An asparagine near the end of a helix marks the binding site on this STAS domain-containing protein from an unclassified Neptuniibacter. Its amide can both donate and accept hydrogen bonds, and it sits beside a lysine and a largely nonpolar patch. The binder is a nanobody. All structures and binding effects described here are computed, and none is measured.

Target sequence: MMDANSVLAMPEELSIANVTEWQQKLGNYLNSVDSVVLDGAQLSRVDTAALQLLTAFCLKAQNLQKSVEWKNPSDSLVKTACQLGLEKTLSLKND

Starting nanobody: QVQLVESGGGLVQPGRSLRLSCAASGYTKIILQMAWYRQAPGKQRELVASILDGFPDDYADSVKGRFTISRDNGKNTVYLQMNSLKPEDTAVYYCNVNGEDYWGQGTQVTVSS

The two are predicted to dock like this:
Amino acid sequence: MMDANSVLAMPEELSIANVTEWQQKLGNYLNSVDSVVLDGAQLSRVDTAALQLLTAFCLKAQNLQKSVEWKNPSDSLVKTACQLGLEKTLSLKND
Amino acid sequence: QVQLVESGGGLVQPGRSLRLSCAASGYTKIILQMAWYRQAPGKQRELVASILDGFPDDYADSVKGRFTISRDNGKNTVYLQMNSLKPEDTAVYYCNVNGEDYWGQGTQVTVSS
């Protein structure tokens, strides 16, 4: 859900069951903001399809020279991204 | 080991066309993006075009309407159709996979009368 503060709240689950819907939401959000802020406070369930979608989204943002920042990424999201070598591309490498 | 092999470059006159191709091998991750970059003498490498799963293709402003990126359904080969070539398109063209720092030798495109 986009809001006036340009923060997109991520759902509790992002998975093969809803990636088509979220591809459209992420694309619309990207076109409406100058910089991306994703709020992961509710995001607790991700699968491989979700990580591929998020990776493609971050690559698109990079192509458009729009920064990506996360608020409240879960430890499991960060750990899974690192295991797949995606942490830099997903902007989850904040150490 | 990842190998990127670009081909299809050459010396052509202004207004002519070339079709570049690039095969990626040894890449074990899923390929979400394939892209073409170019680097002219004395300049930094710049994005020319990209094809990214789930999003519209991107083009540099200087090539819009003249260049078309496409990808083989087999997914490890990317093409760049370059129409109406201009001298300012002269560069070494490189393909890229997933925005990663792996590069081949590139293919030279020279547009000169």
């Amino acid at each position: 859900m986009m809001d006036a503060n340009s923060v997109l709240a991520m759902p509790e689950e992002l998975s093969i069951a809803n990636v088509t819907e979220w591809q459209q939401k992420l694309g619309n959000y990207l076109n409406s903001v100058d910089s991306v802020v994703l709020d992961g406070a509710q995001l607790s369930r991700v699968d491989t399809a979700a990580l591929q979608l998020l990776t493609a989204f971050c690559l698109k943002a990079q192509n458009l020279q729009k920064s990506v920042e996360w608020k409240n990424p879960s430890d499991s999201l960060v750990k899974t991204a690192c295991q797949l070598g995606l942490e830099k591309t997903l902007s989850l490498k904040n150490d | 080991q990842v190998q990127l092999v670009e081909s299809g470059g050459g010396l052509v006159q202004p207004g002519r066309s070339l079709r570049l191709s690039c095969a990626a091998s040894g890449y074990t991750k899923i390929i979400l993006q394939m892209a073409w970059y170019r680097q002219a003498p004395g300049k930094q490498r710049e994005l020319v075009a990209s094809i990214l799963d789930g999003f519209p293709d991107d083009y540099a402003d200087s090539v819009k309407g003249r260049f078309t990126i496409s990808r083989d359904n087999g997914k490890n080969t990317v093409y760049l159709q370059m129409n109406s070539l201009k001298p300012e398109d002269t560069a070494v063209y490189y393909c890229n996979v997933n925005g990663e720092d792996y590069w081949g030798q590139g293919t030279q495109v020279t547009v000169s009368s």

That asparagine is the target's N63. At the start it hydrogen-bonds to binder Q33 and S50 and rests against framework L47. The binder's CDR1 also meets target Q52, T55 and L59, while CDR2 covers A56, F57, L59 and K60 and reaches Q23. Each round alters the parent, meaning the best design so far.

In round 1, L52I in the binder's CDR2 is predicted to strongly favor binding. Leucine and isoleucine both lie against target A56, L59 and K60, so the contacts do not explain the gain. Branching closer to the backbone may fit this surface better or steady the loop. The variant becomes the parent.

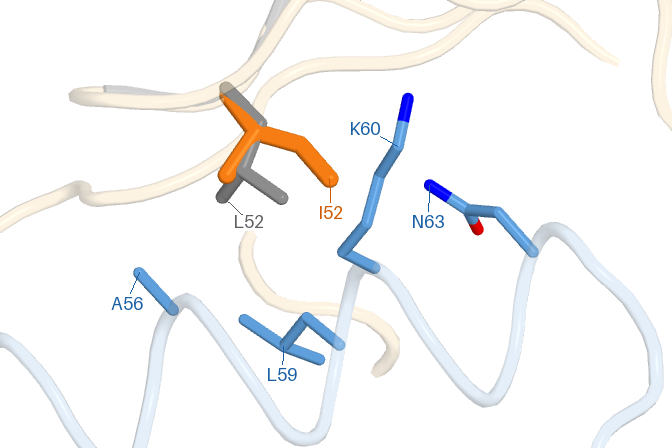
L52I beside target A56, L59, K60 and N63, with the old side chain in gray, the new one in orange and target residues in blue. Throughout, dashed lines are the polar contacts of just the one model drawn; the discussion ignores those that don't recur across predictions.

Round 2 makes F55V in CDR2, and the variant is probably a much weaker binder than the parent. The phenylalanine ring sits among target G27, L53, A56, F57 and K60. With valine, the model finds no reliable placement for the nanobody, plausibly because so short a side chain cannot fill that space. F55 stays.

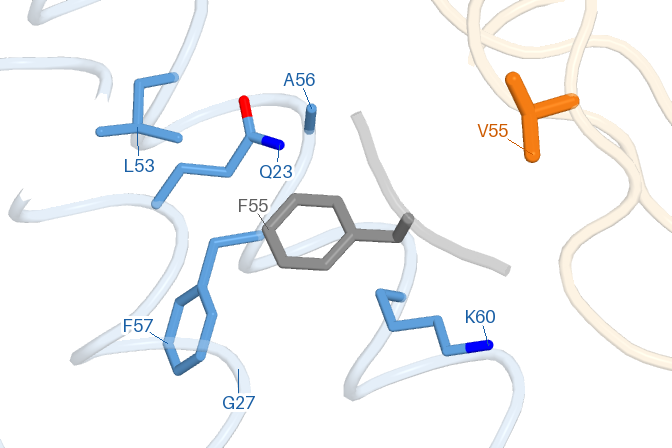
F55V laid onto the parent's pose, with target G27, L53, A56, F57 and K60.

For N98I in CDR3, round 3, the model expects binding to fall sharply. Binder N98 only grazes target L59, yet the variant has no dependable bound arrangement. That faint contact hardly accounts for the loss, and the asparagine, which is kept, may instead help shape its own loop.

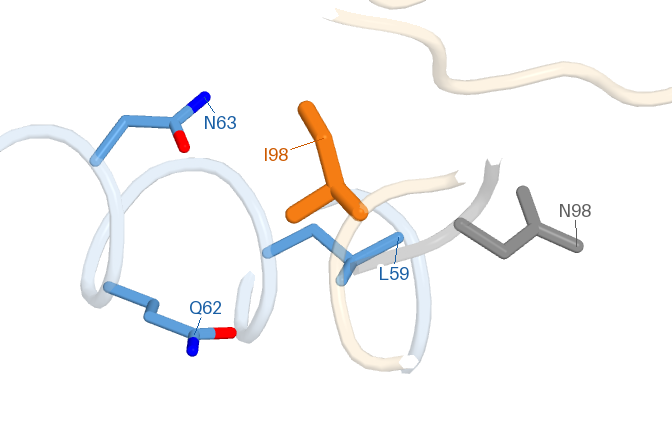
N98I laid onto the parent's pose, near target L59, Q62 and N63.

In round 4, D58T in CDR2 has a neutral predicted influence on binding. The aspartate forms a salt bridge with target K60 and a hydrogen bond to N63, whereas threonine hydrogen-bonds to K60 and leans on N63. A neutral polar group can apparently stand in for the charge. The parent retains D58.

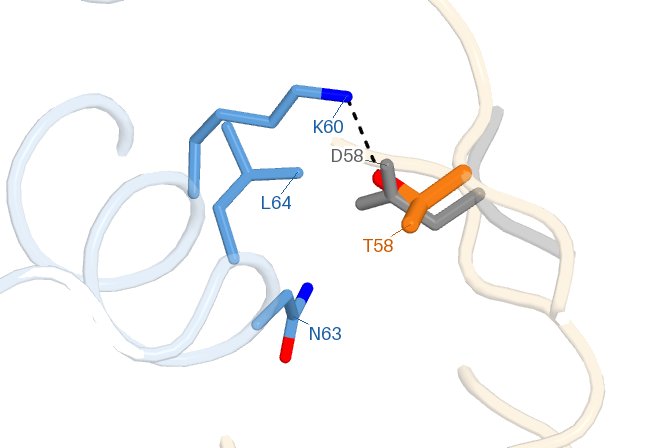
D58T with target K60, N63 and L64.

Round 5 pairs L32N in CDR1 with I52V in CDR2, giving what is probably a weaker binder than the parent. Binder L32 lies against target Q52 and T55, while asparagine hydrogen-bonds to Q52 and touches A56. Valine at binder position 52 keeps target A56 and K60 but loses L59. Reduced nonpolar contact could be the cost, though neither substitution can be blamed alone. Both are dropped.

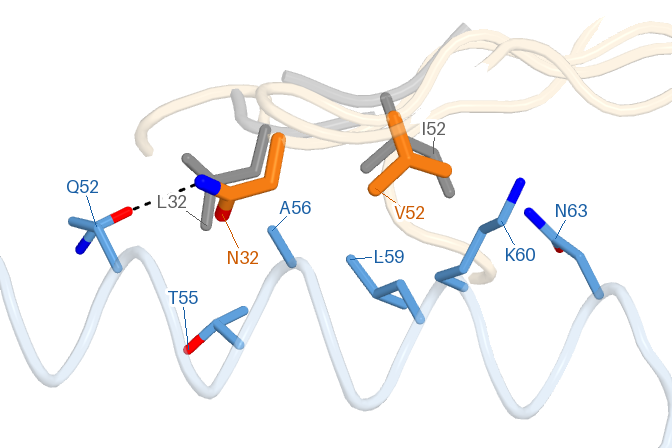
L32N and I52V with target Q52, T55, A56, L59 and K60.

For I52V with G54L, both in CDR2, the model expects binding to fall in round 6. Of the isoleucine's target partners, valine retains only A56. Leucine preserves the glycine's backbone hydrogen bond to target Q23 and adds contact with L53, while binder D58 loses its hydrogen bond to target N63. I52V is a suspect because it recurs from round 5, but it is not tested alone. The parent stands.

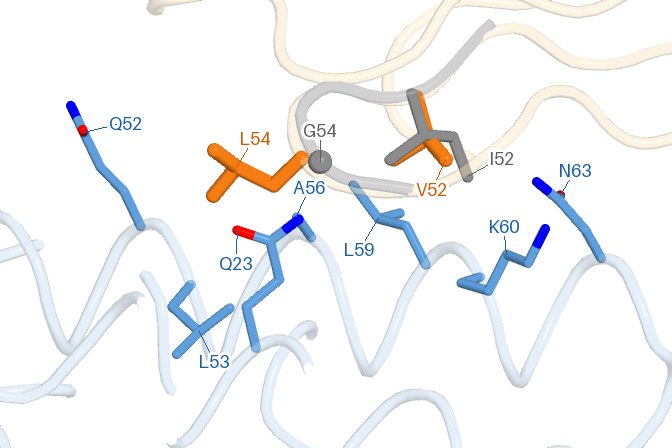
I52V and G54L with target Q23, L53, A56, L59 and K60.

In round 7, Q33I in CDR1 is predicted to heavily disfavor binding. Glutamine lies along target L59 and hydrogen-bonds to N63, suiting a spot where nonpolar and polar surfaces meet. An isoleucine side chain cannot make that bond, which may be why the modelled complex becomes uncertain. Q33 remains.

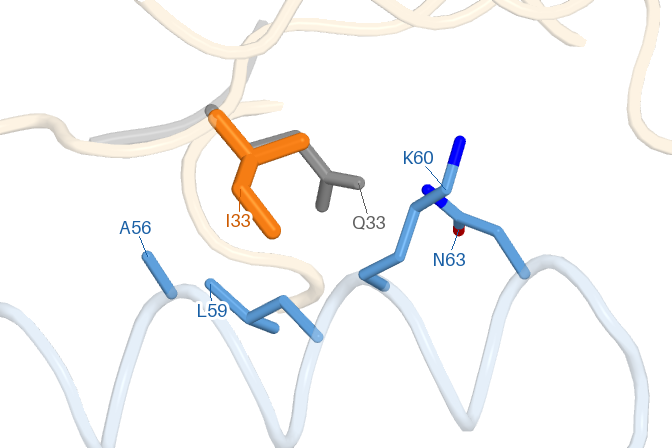
Q33I laid onto the parent's pose, with target A56, L59, K60 and N63.

The G54A variant of round 8 is probably about as good a binder as the parent. The CDR2 backbone still hydrogen-bonds to target Q23, and the new methyl group touches the same residue. There seems to be room for a side chain, although one this small brings no clear benefit. It is not carried forward.

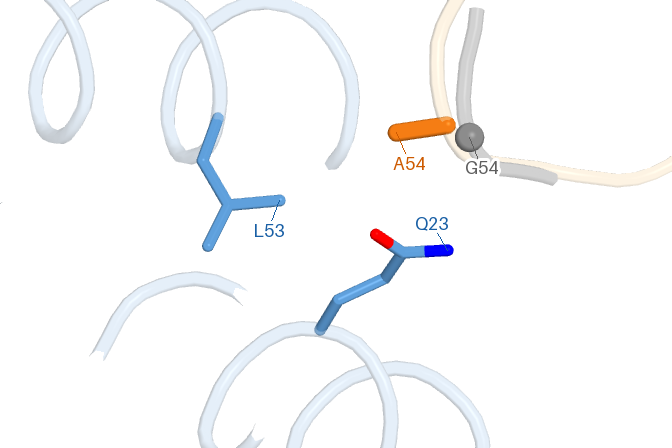
G54A with target Q23 and L53.

For D57L in CDR2, round 9, the model expects a steep fall in binding. The aspartate only brushes target K60, but with leucine the nanobody cannot be placed with confidence. Direct contacts leave this unexplained, and a role in supporting the CDR2 conformation is one possibility. D57 is kept.

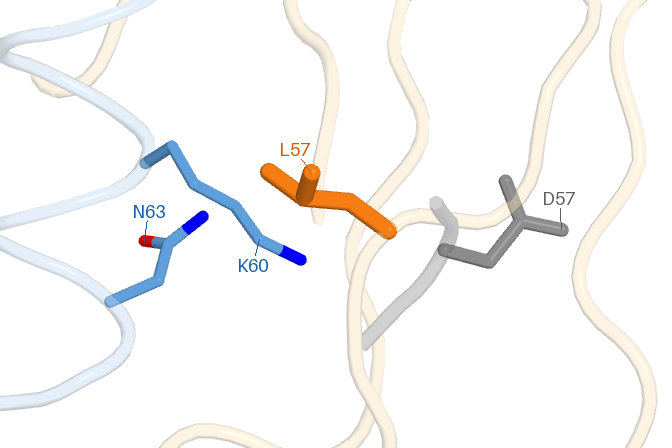
D57L laid onto the parent's pose, near target K60 and N63.

In round 10, G54F in CDR2 is computed to favor binding. The backbone hydrogen bond to target Q23 persists, and the ring now settles against Q23, Q52, L53 and A56 of the target. A large, flat side chain likely covers helix surface that glycine and alanine leave open. The new parent carries L52I and G54F.

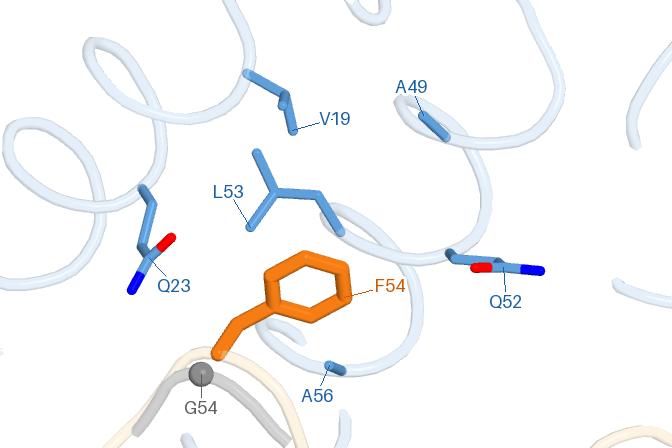
G54F with target V19, Q23, A49, Q52, L53 and A56.

Round 11 makes F54S at the same position, and this variant is probably a weaker binder than the parent. Serine holds the backbone bond and the contact with target Q23 but gives up Q52, L53 and A56. This supports the idea that the ring's reach supplies the benefit, and F54 stays.

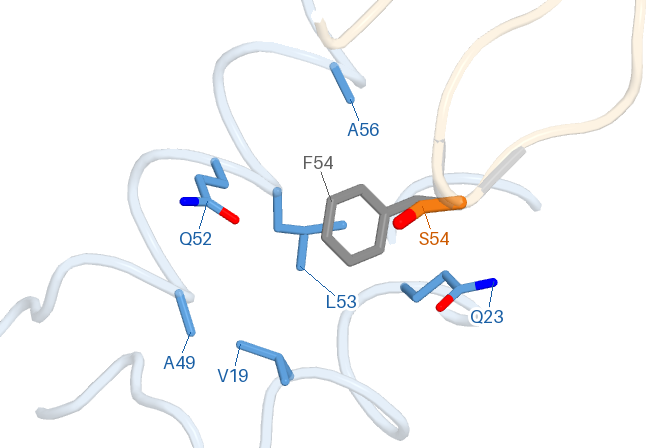
F54S with target Q23, Q52, L53 and A56.

For N98V in CDR3, round 12, binding is expected to drop a long way. Like asparagine, valine only skims target L59, and it also comes near N63. The losses appear elsewhere: binder L47 no longer rests on target N63, binder S50 loses its hydrogen bond to that residue, and binder D58 stops packing against target K60. Together with N98I, this suggests that a beta-branched, nonpolar residue here disturbs how the nanobody sits. The parent is unchanged.

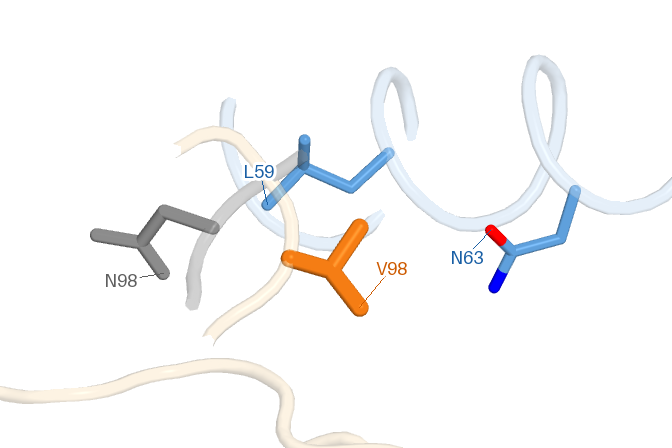
N98V with target L59 and N63.

In round 13, I52Y in CDR2 and G99R in CDR3 are together predicted to favor binding. Tyrosine gives up the isoleucine's contacts with target A56 and L59, keeps K60 and adds a hydrogen bond to N63. Where glycine scarcely reaches target L59 and Q62, arginine stretches along L59, Q62 and N63 and hydrogen-bonds to the latter two.

Nearby, binder L32 gains target A56 and binder N98 closes onto target L59, while binder F54 and D58 lose their packing against target A56 and K60, respectively. The new bonds to the target's amides may outweigh those losses, but the credit cannot be divided between the substitutions. Both pass into the parent.

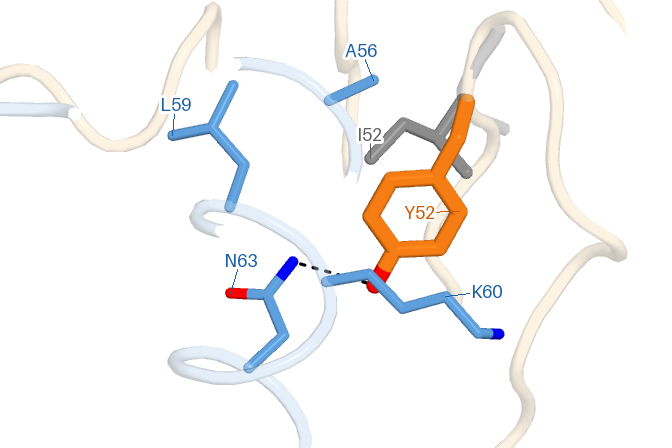
I52Y with target A56, L59, K60 and N63.

Round 14 combines Y52A in CDR2 with N98G in CDR3, and the result is probably a far weaker binder than the parent. The substitutions remove the tyrosine that meets target K60 and N63 and the asparagine that meets L59, and no trustworthy model of the complex emerges. Lost contact or a looser CDR3 could be responsible, and the effects cannot be separated. Neither is kept.

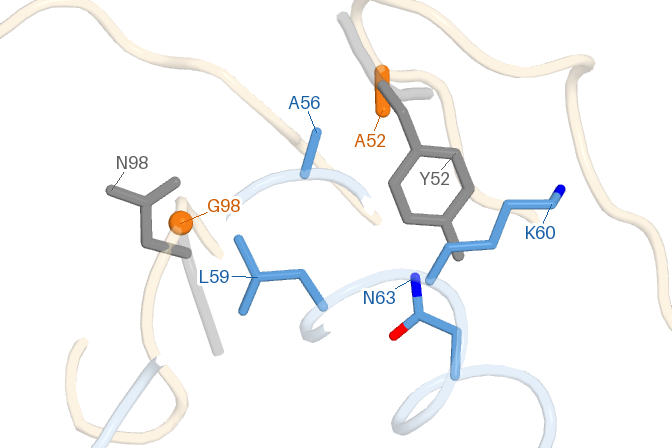
Y52A and N98G with target A56, L59, K60 and N63.

For F55V, made on the current parent in round 15, the model expects binding to fall sharply. Here the CDR2 ring contacts target Q23, L26, G27, L53, A56, F57 and K60, bridging two helices. As in round 2, valine leaves the binding geometry unresolved, so the aromatic residues now at binder positions 52 and 54 apparently cannot compensate. F55 is retained.

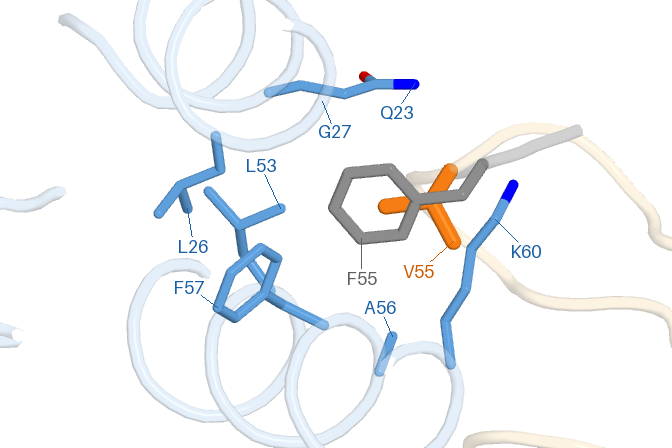
F55V with target Q23, L26, G27, L53, A56, F57 and K60.

In round 16, I30T in CDR1 is predicted to have little influence on binding. Both side chains make only glancing contact with target Q52, as fits a position on the rim of the interface. The parent keeps I30.

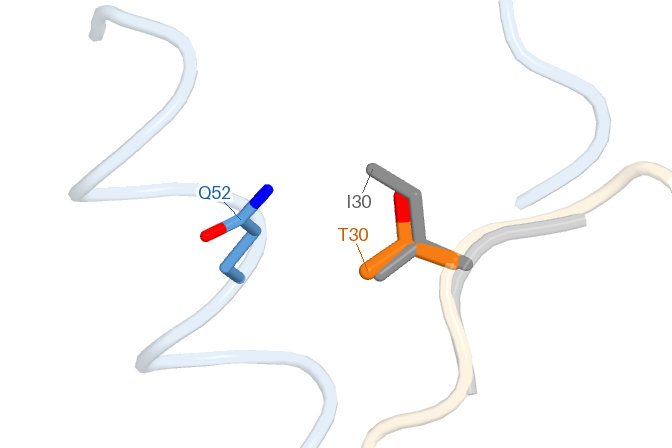
I30T beside target Q52.

The best design overall comes from round 13. It differs from the start by L52Y, G54F and G99R, has a confidently modelled interface and is predicted to bind far better.

Final nanobody: QVQLVESGGGLVQPGRSLRLSCAASGYTKIILQMAWYRQAPGKQRELVASIYDFFPDDYADSVKGRFTISRDNGKNTVYLQMNSLKPEDTAVYYCNVNREDYWGQGTQVTVSS

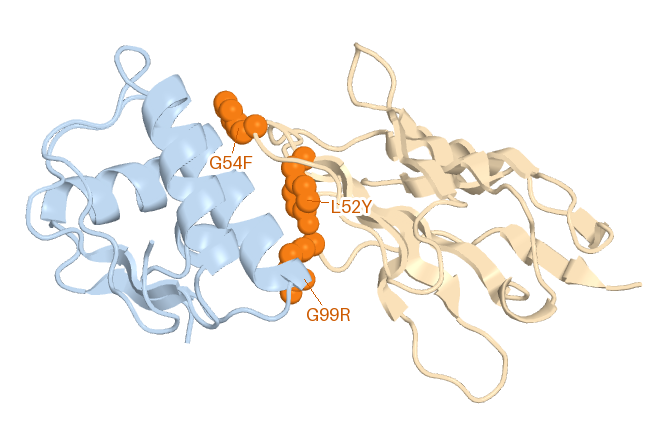
The whole final complex, with the target in pale blue, the binder in pale orange and the side chains of L52Y, G54F and G99R as orange spheres.

Against this target, the predictions favor aromatic side chains over the nonpolar patch. Binder F55 lies between the helices bearing target G27 and A56, and binder F54 extends the coverage to target Q52 while its backbone bonds to Q23. Binder L32 adds nonpolar contact along target Q52, T55 and A56.

Around target N63 they favor hydrogen-bonding partners: binder Q33, S50, Y52 and R99, with L47 packed alongside. Binder position 52 does better with isoleucine than leucine, and better again with tyrosine when R99 comes with it. Facing target K60, binder position 58 accepts aspartate or threonine, and position 30 on the rim accepts isoleucine or threonine.

In the binder, the predictions argue against shrinking F54 or F55 and against putting branched nonpolar residues in place of Q33, D57 or N98, even though the last two touch the target only modestly. They also disfavor I52V paired with L32N or G54L, and Y52A paired with N98G.